Substitutions in an antibody Fv modelled against a Timema Kazal-like domain-containing protein

Target sequence: MLSSSLCRGEGCPEICPSVWQPLCAGVGGVETRTFSNMCQMVAHNCNQEAALVKIKDGVCDKDIQT

Starting Fv: VH: EVQLVESGGGLVQPGGSLRLSCATSGYTFSSYGIHWMRQAPGKGLEWVAGIDLKKDTISHNQRFMDRFTISVDKSTSTAYMQMNSLRAEDTAVYYCAREFPSSKYYYFRRLDVWGQGTLVTVSS VL: DIQMTQSPSSLSASVGDRVTITCRASQDIDFRLNWYQQKPGKAPKLLIYYTFFLQSGVPSRFSGSGSGTDYTLTISSLQPEDFATYYCQQVYSSSYTFGQGTKVEIK

Backbone model:
């Protein structure tokens, strides 16, 4: 049997509140994407095995309209 | 349905002993942790001890480790807490709770299902 | 041990109010904080884990936030069934500690 496909009974957290408290996240200070709240970033990191961290509160510069 | 049921509480004299039981059902016992908490009348929650059954590791509150010990019986899916040298300040409701998850998701660990508690009264 | 200090110790609020409860850790606990609700005569019930995540079946009016040493539970519109005592719990260390509790009462 292929053991690499088994993560029984365990998984990433799924339920985030519908709270708008945006943050800009990235790696090494480089802005990658805006999340609607911190919960969504932590869930994303778990599901994608990513390591984004909060760079700043609010949306990333690329997501701001002038 | 996941259930935890505490038993073994009651009235005991100072210096006495009690063994509390936490009977579990509805899940794979050996894949989770079990923790004991207590709550004195009108007071807050206090963690006493826990066991991670997947890793077979025990953690304990240093305040109780000389008098309280925890164990399990995997064949009956039951956890135990032996309480010795009981004092009046040990009067409390004692809860057991299941800890989920263990393994690589341990950052998300939490006590997701609790028993209803068993009352221990220590008085003459 | 990591000390957990809740504030306020109690509060009175009306149905529909926004309620905020804070929990301060004696050191950085890296989001590893859970919230529990307890009604009189009942066992505690898990609400939120890892600062942010709602336990299954918990109403969406509950939310958590915080980082480092300072954490917050918010109830956006208080309901009659929310009058209870709330506890935070750190699970950063293997020696778990709870806050002393915050009692939310009907005004």
């Amino acid at each position: 049997m292929l053991s690499s496909s088994l993560c029984r009974g365990e998984g990433c957290p799924e339920i985030c509140p519908s709270v708008w408290q945006p943050l800009c996240a990235g790696v090494g200070g480089v802005e990658t994407r805006t999340f609607s709240n911190m919960c969504q970033m932590v869930a994303h990191n778990c599901n994608q095995e990513a390591a984004l961290v909060k760079i700043k509160d609010g949306v990333c510069d690329k997501d701001i309209q002038t | 349905e996941v259930q935890l049921v505490e038993s073994g509480g009651g009235l005991v004299q100072p210096g006495g002993s009690l063994r509390l039981s936490c009977a579990t059902s509805g899940y794979t016992f050996s894949s989770y942790g079990i923790h004991w908490m207590r709550q004195a009348p009108g007071k807050g929650l206090e963690w006493v001890a826990g066991i991670d059954l997947k890793k077979d590791t025990i953690s304990h509150n240093q305040r109780f480790m000389d008098r309280f010990t925890i164990s399990v019986d995997k064949s009956t899916s039951t956890a135990y807490m032996q309480m010795n040298s009981l004092r009046a300040e040990d009067t409390a409701v004692y809860y057991c709770a299941r800890e989920f998850p263990s393994s690589k998701y341990y950052y998300f660990r939490r006590l997701d299902v609790w028993g209803q508690g068993t009352l221990v009264t220590v008085s003459s | 041990d990591i000390q957990m200090t809740q504030s306020p110790s109690s509060l009175s609020a009306s149905v529909g109010d926004r309620v905020t409860i804070t929990c301060r850790a004696s050191q950085d606990i890296d989001f590893r904080l859970n919230w529990y609700q307890q009604k009189p005569g009942k066992a505690p019930k898990l609400l939120i884990y890892y600062t942010f995540f709602l336990q299954s079946g918990v109403p969406s009016r509950f939310s958590g936030s915080g980082s480092g040493t300072d954490y917050t539970l918010t109830i956006s519109s208080l309901q009659p069934e929310d009058f209870a005592t709330y506890y935070c719990q750190q699970v950063y260390s293997s020696s778990y500690t709870f806050g002393q509790g915050t009692k939310v009462e009907i005004k």

The site comprised a loop stretch of the target from Gly9 to Pro17, the helical residues Cys7, Met38, Cys39, Val42, Ala43 and Cys46, and the loop residue Glu49. The starting Fv met it mainly through CDR-H3 and CDR-L2. Antibody residues are marked VH or VL and numbered sequentially along each chain; unmarked residues belong to the target. All structures and binding outcomes were computed, and none was measured. Each candidate was built on and compared with the best design so far, termed the baseline.

The first candidate combined VH Tyr105→Ala, VL Phe52→Ser and VL Phe53→Arg. The tyrosine had lain against Glu10, Gly11, Cys12 and Cys46, VL Phe52 against Met38 and Cys39, and VL Phe53 against Pro13, Cys16, Cys39, Val42 and Ala43. It ranked far worse and could not be placed reliably. Stripping aromatic rings from this largely nonpolar surface probably cost too much packing.

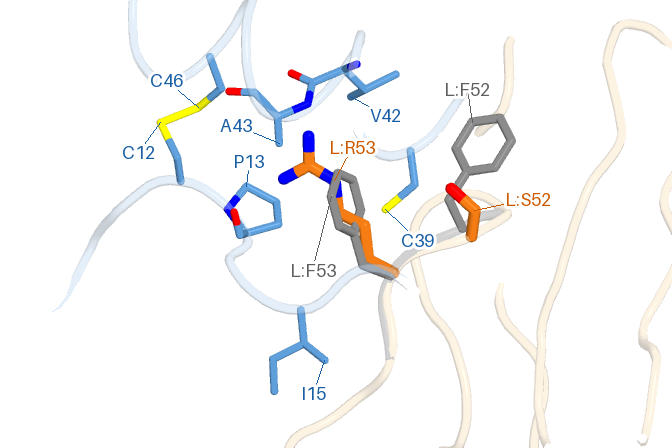
VL Phe53→Arg and VL Phe52→Ser overlaid on the baseline pose near Pro13, Cys39 and Val42, with old side chains gray, new ones orange and target residues blue. Here and below, any dashes link polar atoms that lie close in one sampled model; the text counts only contacts that most of the models share.

VH Ser103→Lys, VH Tyr105→His and VL Leu54→Ile were tested together. The serine had grazed Glu10, the tyrosine had covered Glu10 to Cys12 and Cys46, and the leucine had packed against Ile15 while sharing a backbone hydrogen bond with it. The calculation favored this candidate, which became the baseline. VH His105 retained Gly11, Cys12 and Cys46, while VH Lys103 found no stable partner. VL Ile54 kept both interactions with Ile15 and reached Pro17, which VL Ser63 ceased to touch. A better fit at VH 105 or VL 54 may explain the gain.

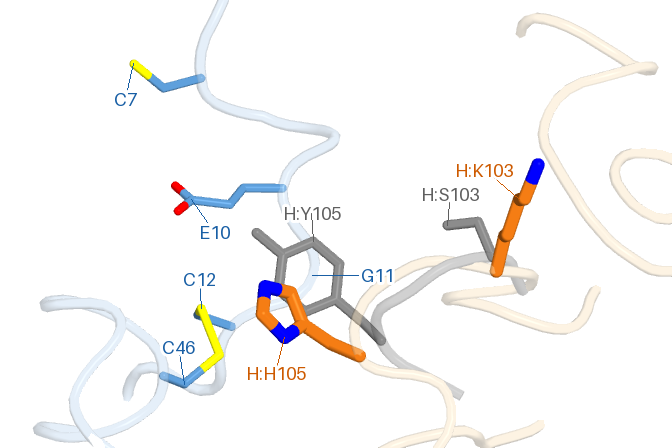
VH Tyr105→His and VH Ser103→Lys beside Glu10, Gly11, Cys12 and Cys46.

VH Phe108→His replaced a ring resting on Pro13, Val42 and Cys46, and VL Ile54→Leu altered the contact with Ile15 and Pro17. The candidate scored far below the baseline, with no dependable pose. Since leucine had served in the starting design, the likelier cause was a polar imidazole in a hydrophobic patch.

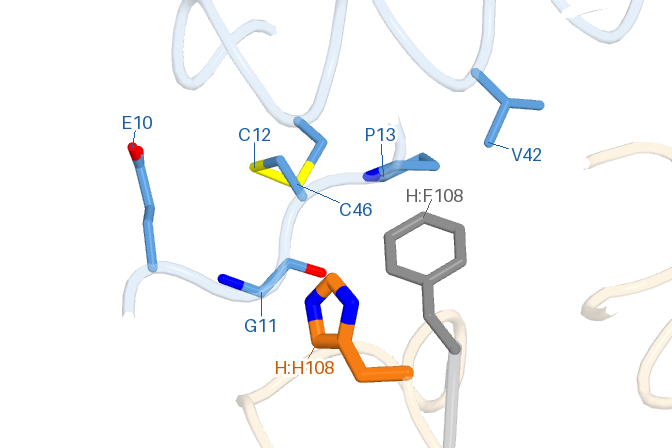
VH Phe108→His overlaid on the baseline pose near Pro13, Val42 and Cys46.

VL Phe52→Met and VL Ile54→Asn changed the residues facing Met38 and Cys39, and Ile15 and Pro17, respectively. The pair was disfavored. The methionine kept its partners, but the asparagine only brushed Ile15, losing the backbone hydrogen bond and Pro17. VH Phe100 gained Glu10 and VH His105 lost Gly11. A small polar side chain at VL 54 probably anchored the target loop poorly.

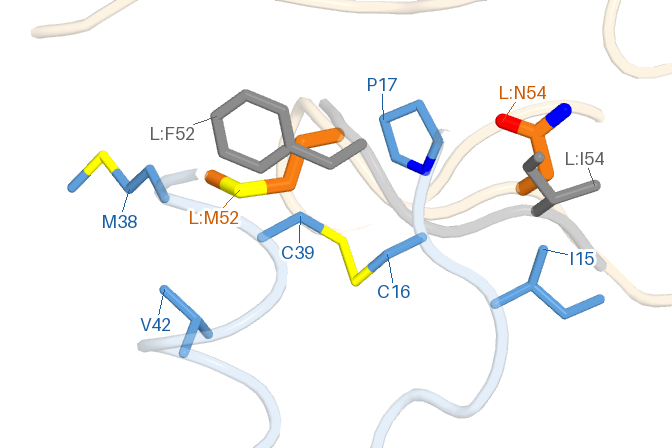
VL Phe52→Met and VL Ile54→Asn with Ile15, Pro17, Met38 and Cys39.

Another candidate carried VH Phe108→Trp, VH Arg110→His and VL Tyr49→Trp. The phenylalanine and the framework tyrosine had both contacted Pro13, and the arginine had skimmed Gly11. These substitutions were predicted to be severely damaging, and no credible complex emerged. The bulkier indoles may have crowded Pro13.

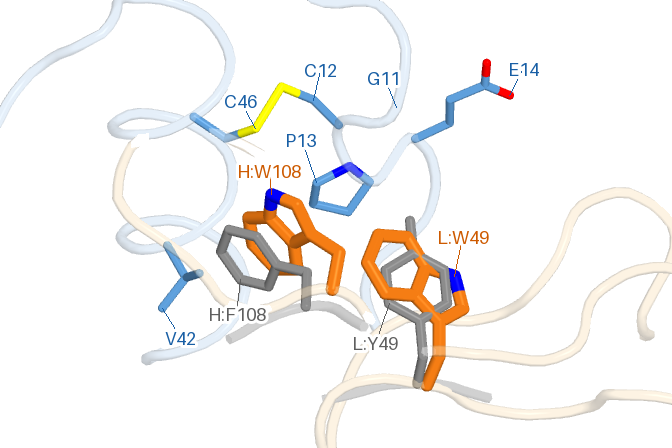
VH Phe108→Trp and VL Tyr49→Trp around Pro13, Val42 and Cys46.

VH Phe100→Lys removed a ring from Gly11, and VH Phe108→Ile removed one from Pro13, Val42 and Cys46. This candidate ranked much worse and lacked a trustworthy pose. Glycine exposes its backbone to flat side chains, a fit that lysine may not reproduce, and branched isoleucine may have matched the neighboring patch poorly.

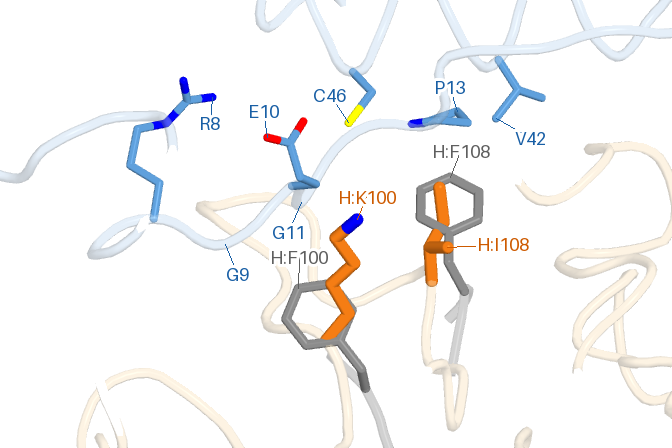
VH Phe108→Ile and VH Phe100→Lys near Gly11, Pro13, Val42 and Cys46.

VH Phe100→Leu, at Gly11, was paired with VL Phe53→Leu, where the ring had bridged Pro13 and Cys16 to the helix at Cys39, Val42 and Ala43. The calculation strongly disfavored the pair and left its placement uncertain. Both positions remained hydrophobic, suggesting that size or flatness also mattered at one or both.

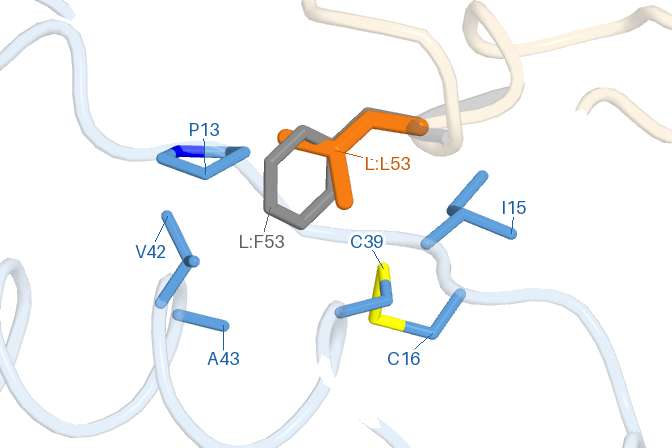
VL Phe53→Leu overlaid on the baseline pose among Pro13, Cys16, Cys39, Val42 and Ala43.

The same rings, over Gly11 and between the target's loop and helix, were exchanged in VH Phe100→Val and VL Phe53→Pro. The result fell far below the baseline, again without a reliable complex. Both replacements had less reach, and proline may also have distorted the CDR-L2 backbone.

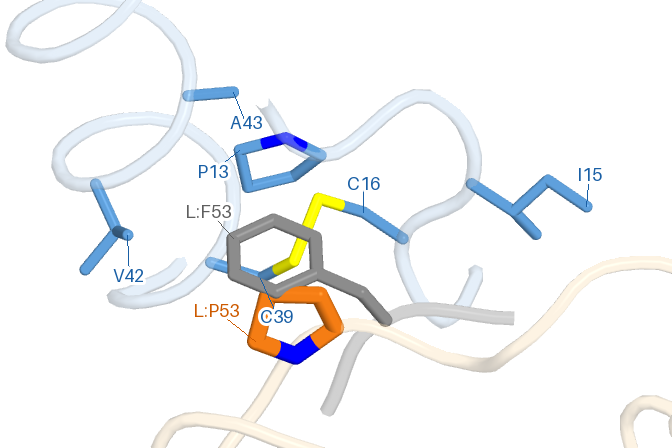
VL Phe53→Pro with Pro13, Cys16, Cys39, Val42 and Ala43.

VH Phe100→Trp enlarged the ring on Gly11, while VL Phe31→Val shortened a CDR-L1 residue that had originally touched Met38. This combination ranked far worse, and its pose was unresolved. Crowding at the glycine or reduced cover near Met38 could each have contributed.

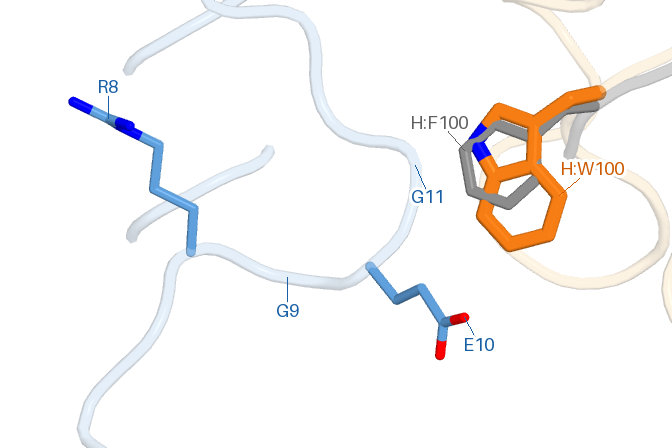
VH Phe100→Trp beside Arg8, Gly9, Glu10 and Gly11.

VL Ile54→Tyr and VL Ser56→Arg replaced the isoleucine on Ile15 and Pro17 and a serine at the edge of Ile15. The candidate scored above the baseline and replaced it. VL Tyr54 preserved the backbone hydrogen bond and spread across Ile15, Cys16 and Pro17. VL Arg56 formed a salt bridge with Glu14, and VL Phe52 gained Val42. Broader packing and charge pairing were both plausible sources of the improvement.

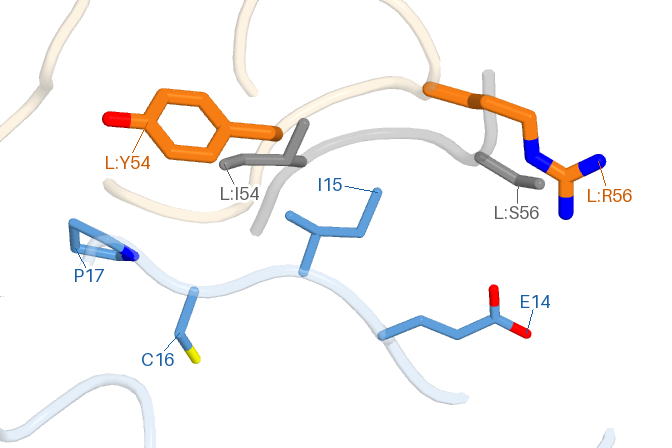
VL Ile54→Tyr and VL Ser56→Arg along Glu14, Ile15, Cys16 and Pro17.

VH Lys104→Arg accompanied VH His105→Thr. In the baseline, the lysine formed a salt bridge with Glu49, and the histidine hydrogen-bonded to the Glu10 backbone while contacting Gly11, Cys12 and Cys46. The change was predicted to be highly damaging. The arginine kept the salt bridge, but the threonine made no lasting contact. The pose shifted, with VH Pro101 leaving Gly11 and VL Phe31 meeting Met38. Loss of the imidazole seemed the likelier cause.

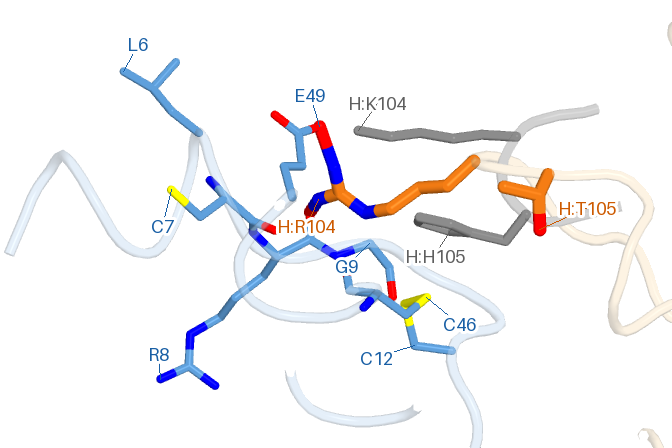
VH Lys104→Arg and VH His105→Thr near Cys12, Cys46 and Glu49.

VL Tyr50→His, VL Phe52→Tyr and VL Tyr54→Leu altered rings that had covered, in turn, Val42; Met38, Cys39 and Val42; and Ile15 to Pro17. Together they ranked much worse. VL His50 scarcely reached Val42, VL Tyr52 lost it, and VL Leu54 lost Cys16. Thinner hydrophobic packing, particularly over Val42, probably accounted for the decline.

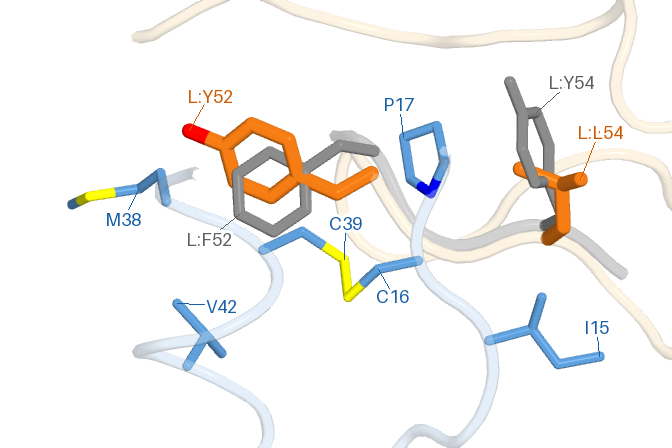
VL Phe52→Tyr and VL Tyr54→Leu with Ile15 to Pro17, Met38, Cys39 and Val42.

VH Phe100→Asn, VL Phe52→Tyr and VL Tyr54→Val changed the contacts with Gly11, the Met38 helix and Ile15 to Pro17, respectively. The calculation heavily disfavored this candidate and produced no convincing pose. Two rings had given way to small side chains, which likely reduced the buried surface.

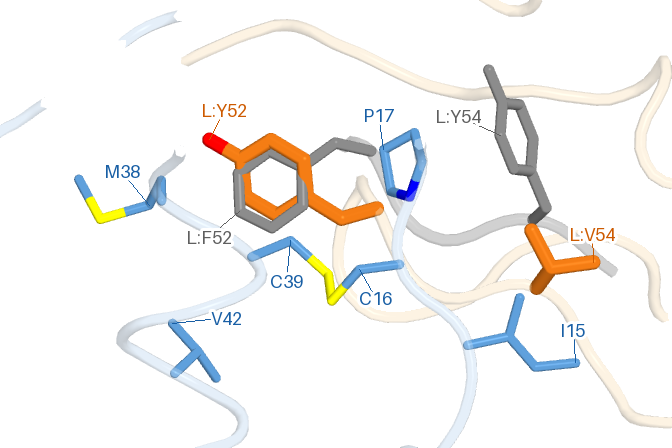
VL Phe52→Tyr and VL Tyr54→Val near Ile15, Pro17, Met38 and Val42.

VH Phe108→Ile was combined with VL Tyr49→Arg, replacing two residues that had flanked Pro13. The candidate scored far lower and could not be positioned with confidence. This agreed with the other replacements of VH Phe108, although a charge beside nonpolar Pro13 may also have been costly.

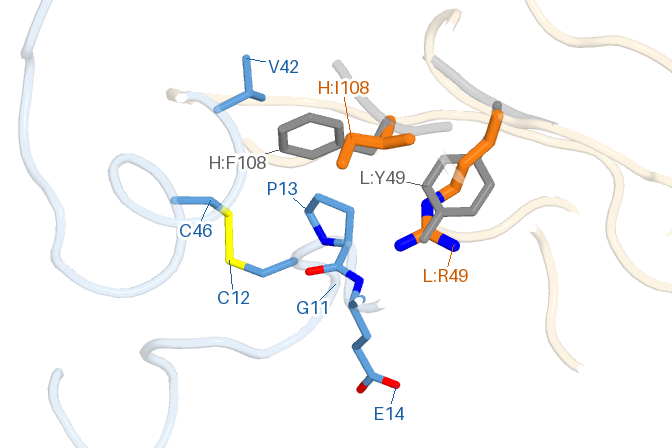
VH Phe108→Ile and VL Tyr49→Arg overlaid on the baseline pose around Pro13, Val42 and Cys46.

VH Lys104→Pro replaced the partner of Glu49, and VL Tyr54→Leu the ring on Ile15 to Pro17. The pair ranked far below the baseline. The proline had no steady contact, and the leucine held only Ile15. In a shifted pose, VH Pro101 and VH His105 left Gly11, and the latter also left Cys12. VH Lys103 met Cys12, and VH Tyr106 met Asn45 and Cys46. These gains apparently did not offset the lost salt bridge and packing.

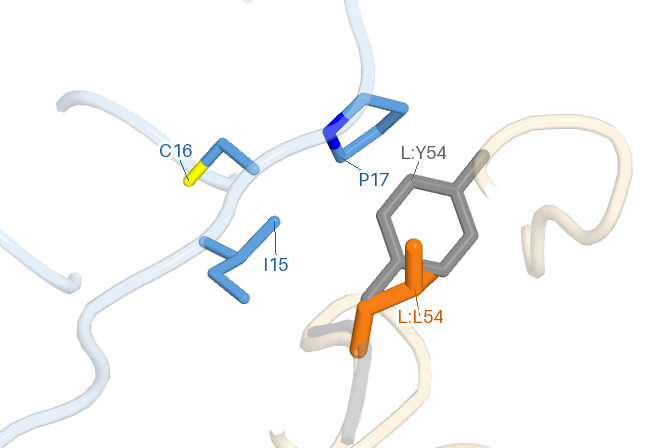
VL Tyr54→Leu beside Ile15, Cys16 and Pro17.

VH His105→Tyr and VL Tyr54→Leu restored starting residues at the contacts with the Glu10 backbone and with Ile15 to Pro17. The reversion was disfavored. VH Tyr105 packed against Glu10 to Cys12 and Cys46 but lacked the hydrogen bond. VL Leu54 gave up Cys16 and Pro17, and VL Phe52 lost Val42. Either the polar contact or the wider packing may have been missed.

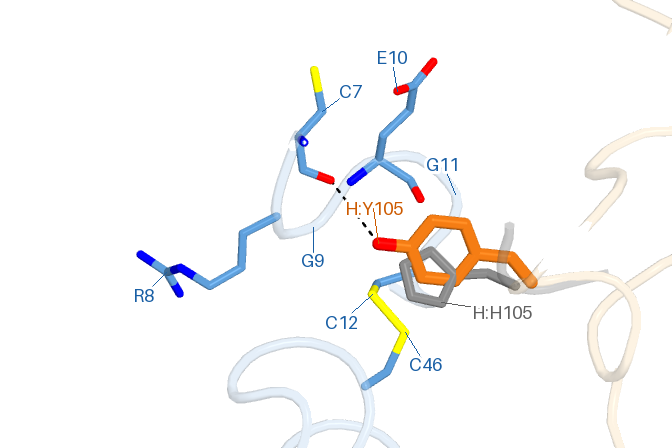
VH His105→Tyr near Glu10, Gly11, Cys12 and Cys46.

VH Pro101→Ser and VH His105→Asn replaced residues that had both rested on Gly11, the histidine also engaging Glu10, Cys12 and Cys46. This candidate scored below the baseline. The serine made no persistent contact and the asparagine retained only Cys46, suggesting that small polar groups could not replace rings against this loop.

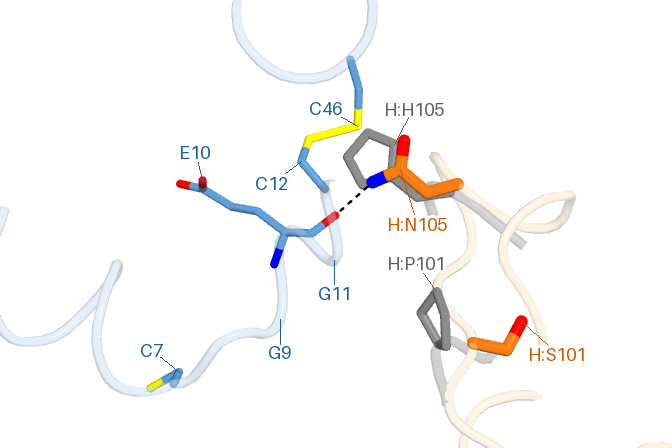
VH His105→Asn and VH Pro101→Ser with Glu10, Gly11, Cys12 and Cys46.

VL Tyr49→Val shortened the residue on Pro13, while VL Phe52→Trp enlarged the one on Met38, Cys39 and Val42. The pair was predicted to be advantageous and became the baseline. The valine only grazed Pro13, and the tryptophan kept the same partners. VH Arg110 gained a hydrogen bond to the Gly11 backbone, VL Phe31 contacted Met38, and VH His105 lost Gly11. The indole may have covered the helix more fully, or the valine may have let CDR-H3 settle; the contacts did not distinguish these explanations.

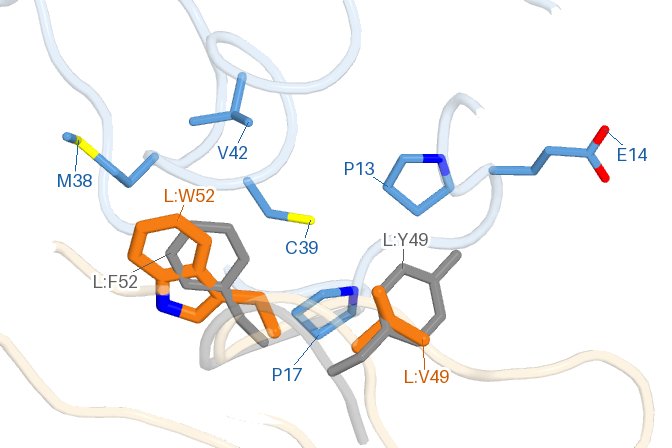
VL Phe52→Trp and VL Tyr49→Val near Pro13, Met38, Cys39 and Val42.

That candidate was the best overall, ranking far better than the start with a confidently predicted interface. It carried VH Ser103→Lys and VH Tyr105→His, with VL Tyr49→Val, VL Phe52→Trp, VL Leu54→Tyr and VL Ser56→Arg.

Final Fv: VH: EVQLVESGGGLVQPGGSLRLSCATSGYTFSSYGIHWMRQAPGKGLEWVAGIDLKKDTISHNQRFMDRFTISVDKSTSTAYMQMNSLRAEDTAVYYCAREFPSKKHYYFRRLDVWGQGTLVTVSS VL: DIQMTQSPSSLSASVGDRVTITCRASQDIDFRLNWYQQKPGKAPKLLIVYTWFYQRGVPSRFSGSGSGTDYTLTISSLQPEDFATYYCQQVYSSSYTFGQGTKVEIK

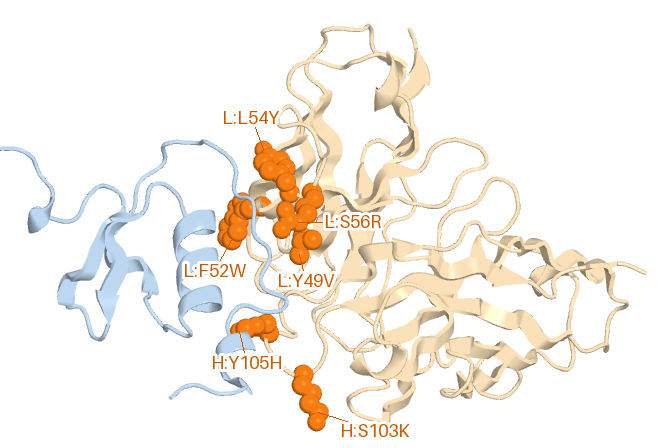
The whole final complex, with the target pale blue, the Fv pale orange and side chains differing from the start as orange spheres.

No substitution was tested alone, so preferences at single positions remained inferences. The predictions favored an aromatic core, with VH Phe108 and VL Phe53 between Pro13 and the helix around Val42, VL Tyr50 on Val42, and VL Trp52 and VL Phe31 at Met38. Along the target loop, they favored VH Phe100 and VH Pro101 against Gly11, VH His105 combining packing with a hydrogen bond to the Glu10 backbone, and VH Arg110 bonding to the Gly11 backbone. VL 54 was best served by tyrosine, spanning Ile15 to Pro17 with its backbone hydrogen bond intact. At the edges, basic residues at VH 104 and VL 56 complemented Glu49 and Glu14, while VL 49 accommodated a small hydrophobic side chain. The calculations argued against small or polar replacements for the contacting rings at VH 105, VL 50, VL 52 and VL 54, against proline in place of VH Lys104, and above all against altering VH Phe100, VH Phe108 or VL Phe53, since every candidate that did so lost a reliable pose.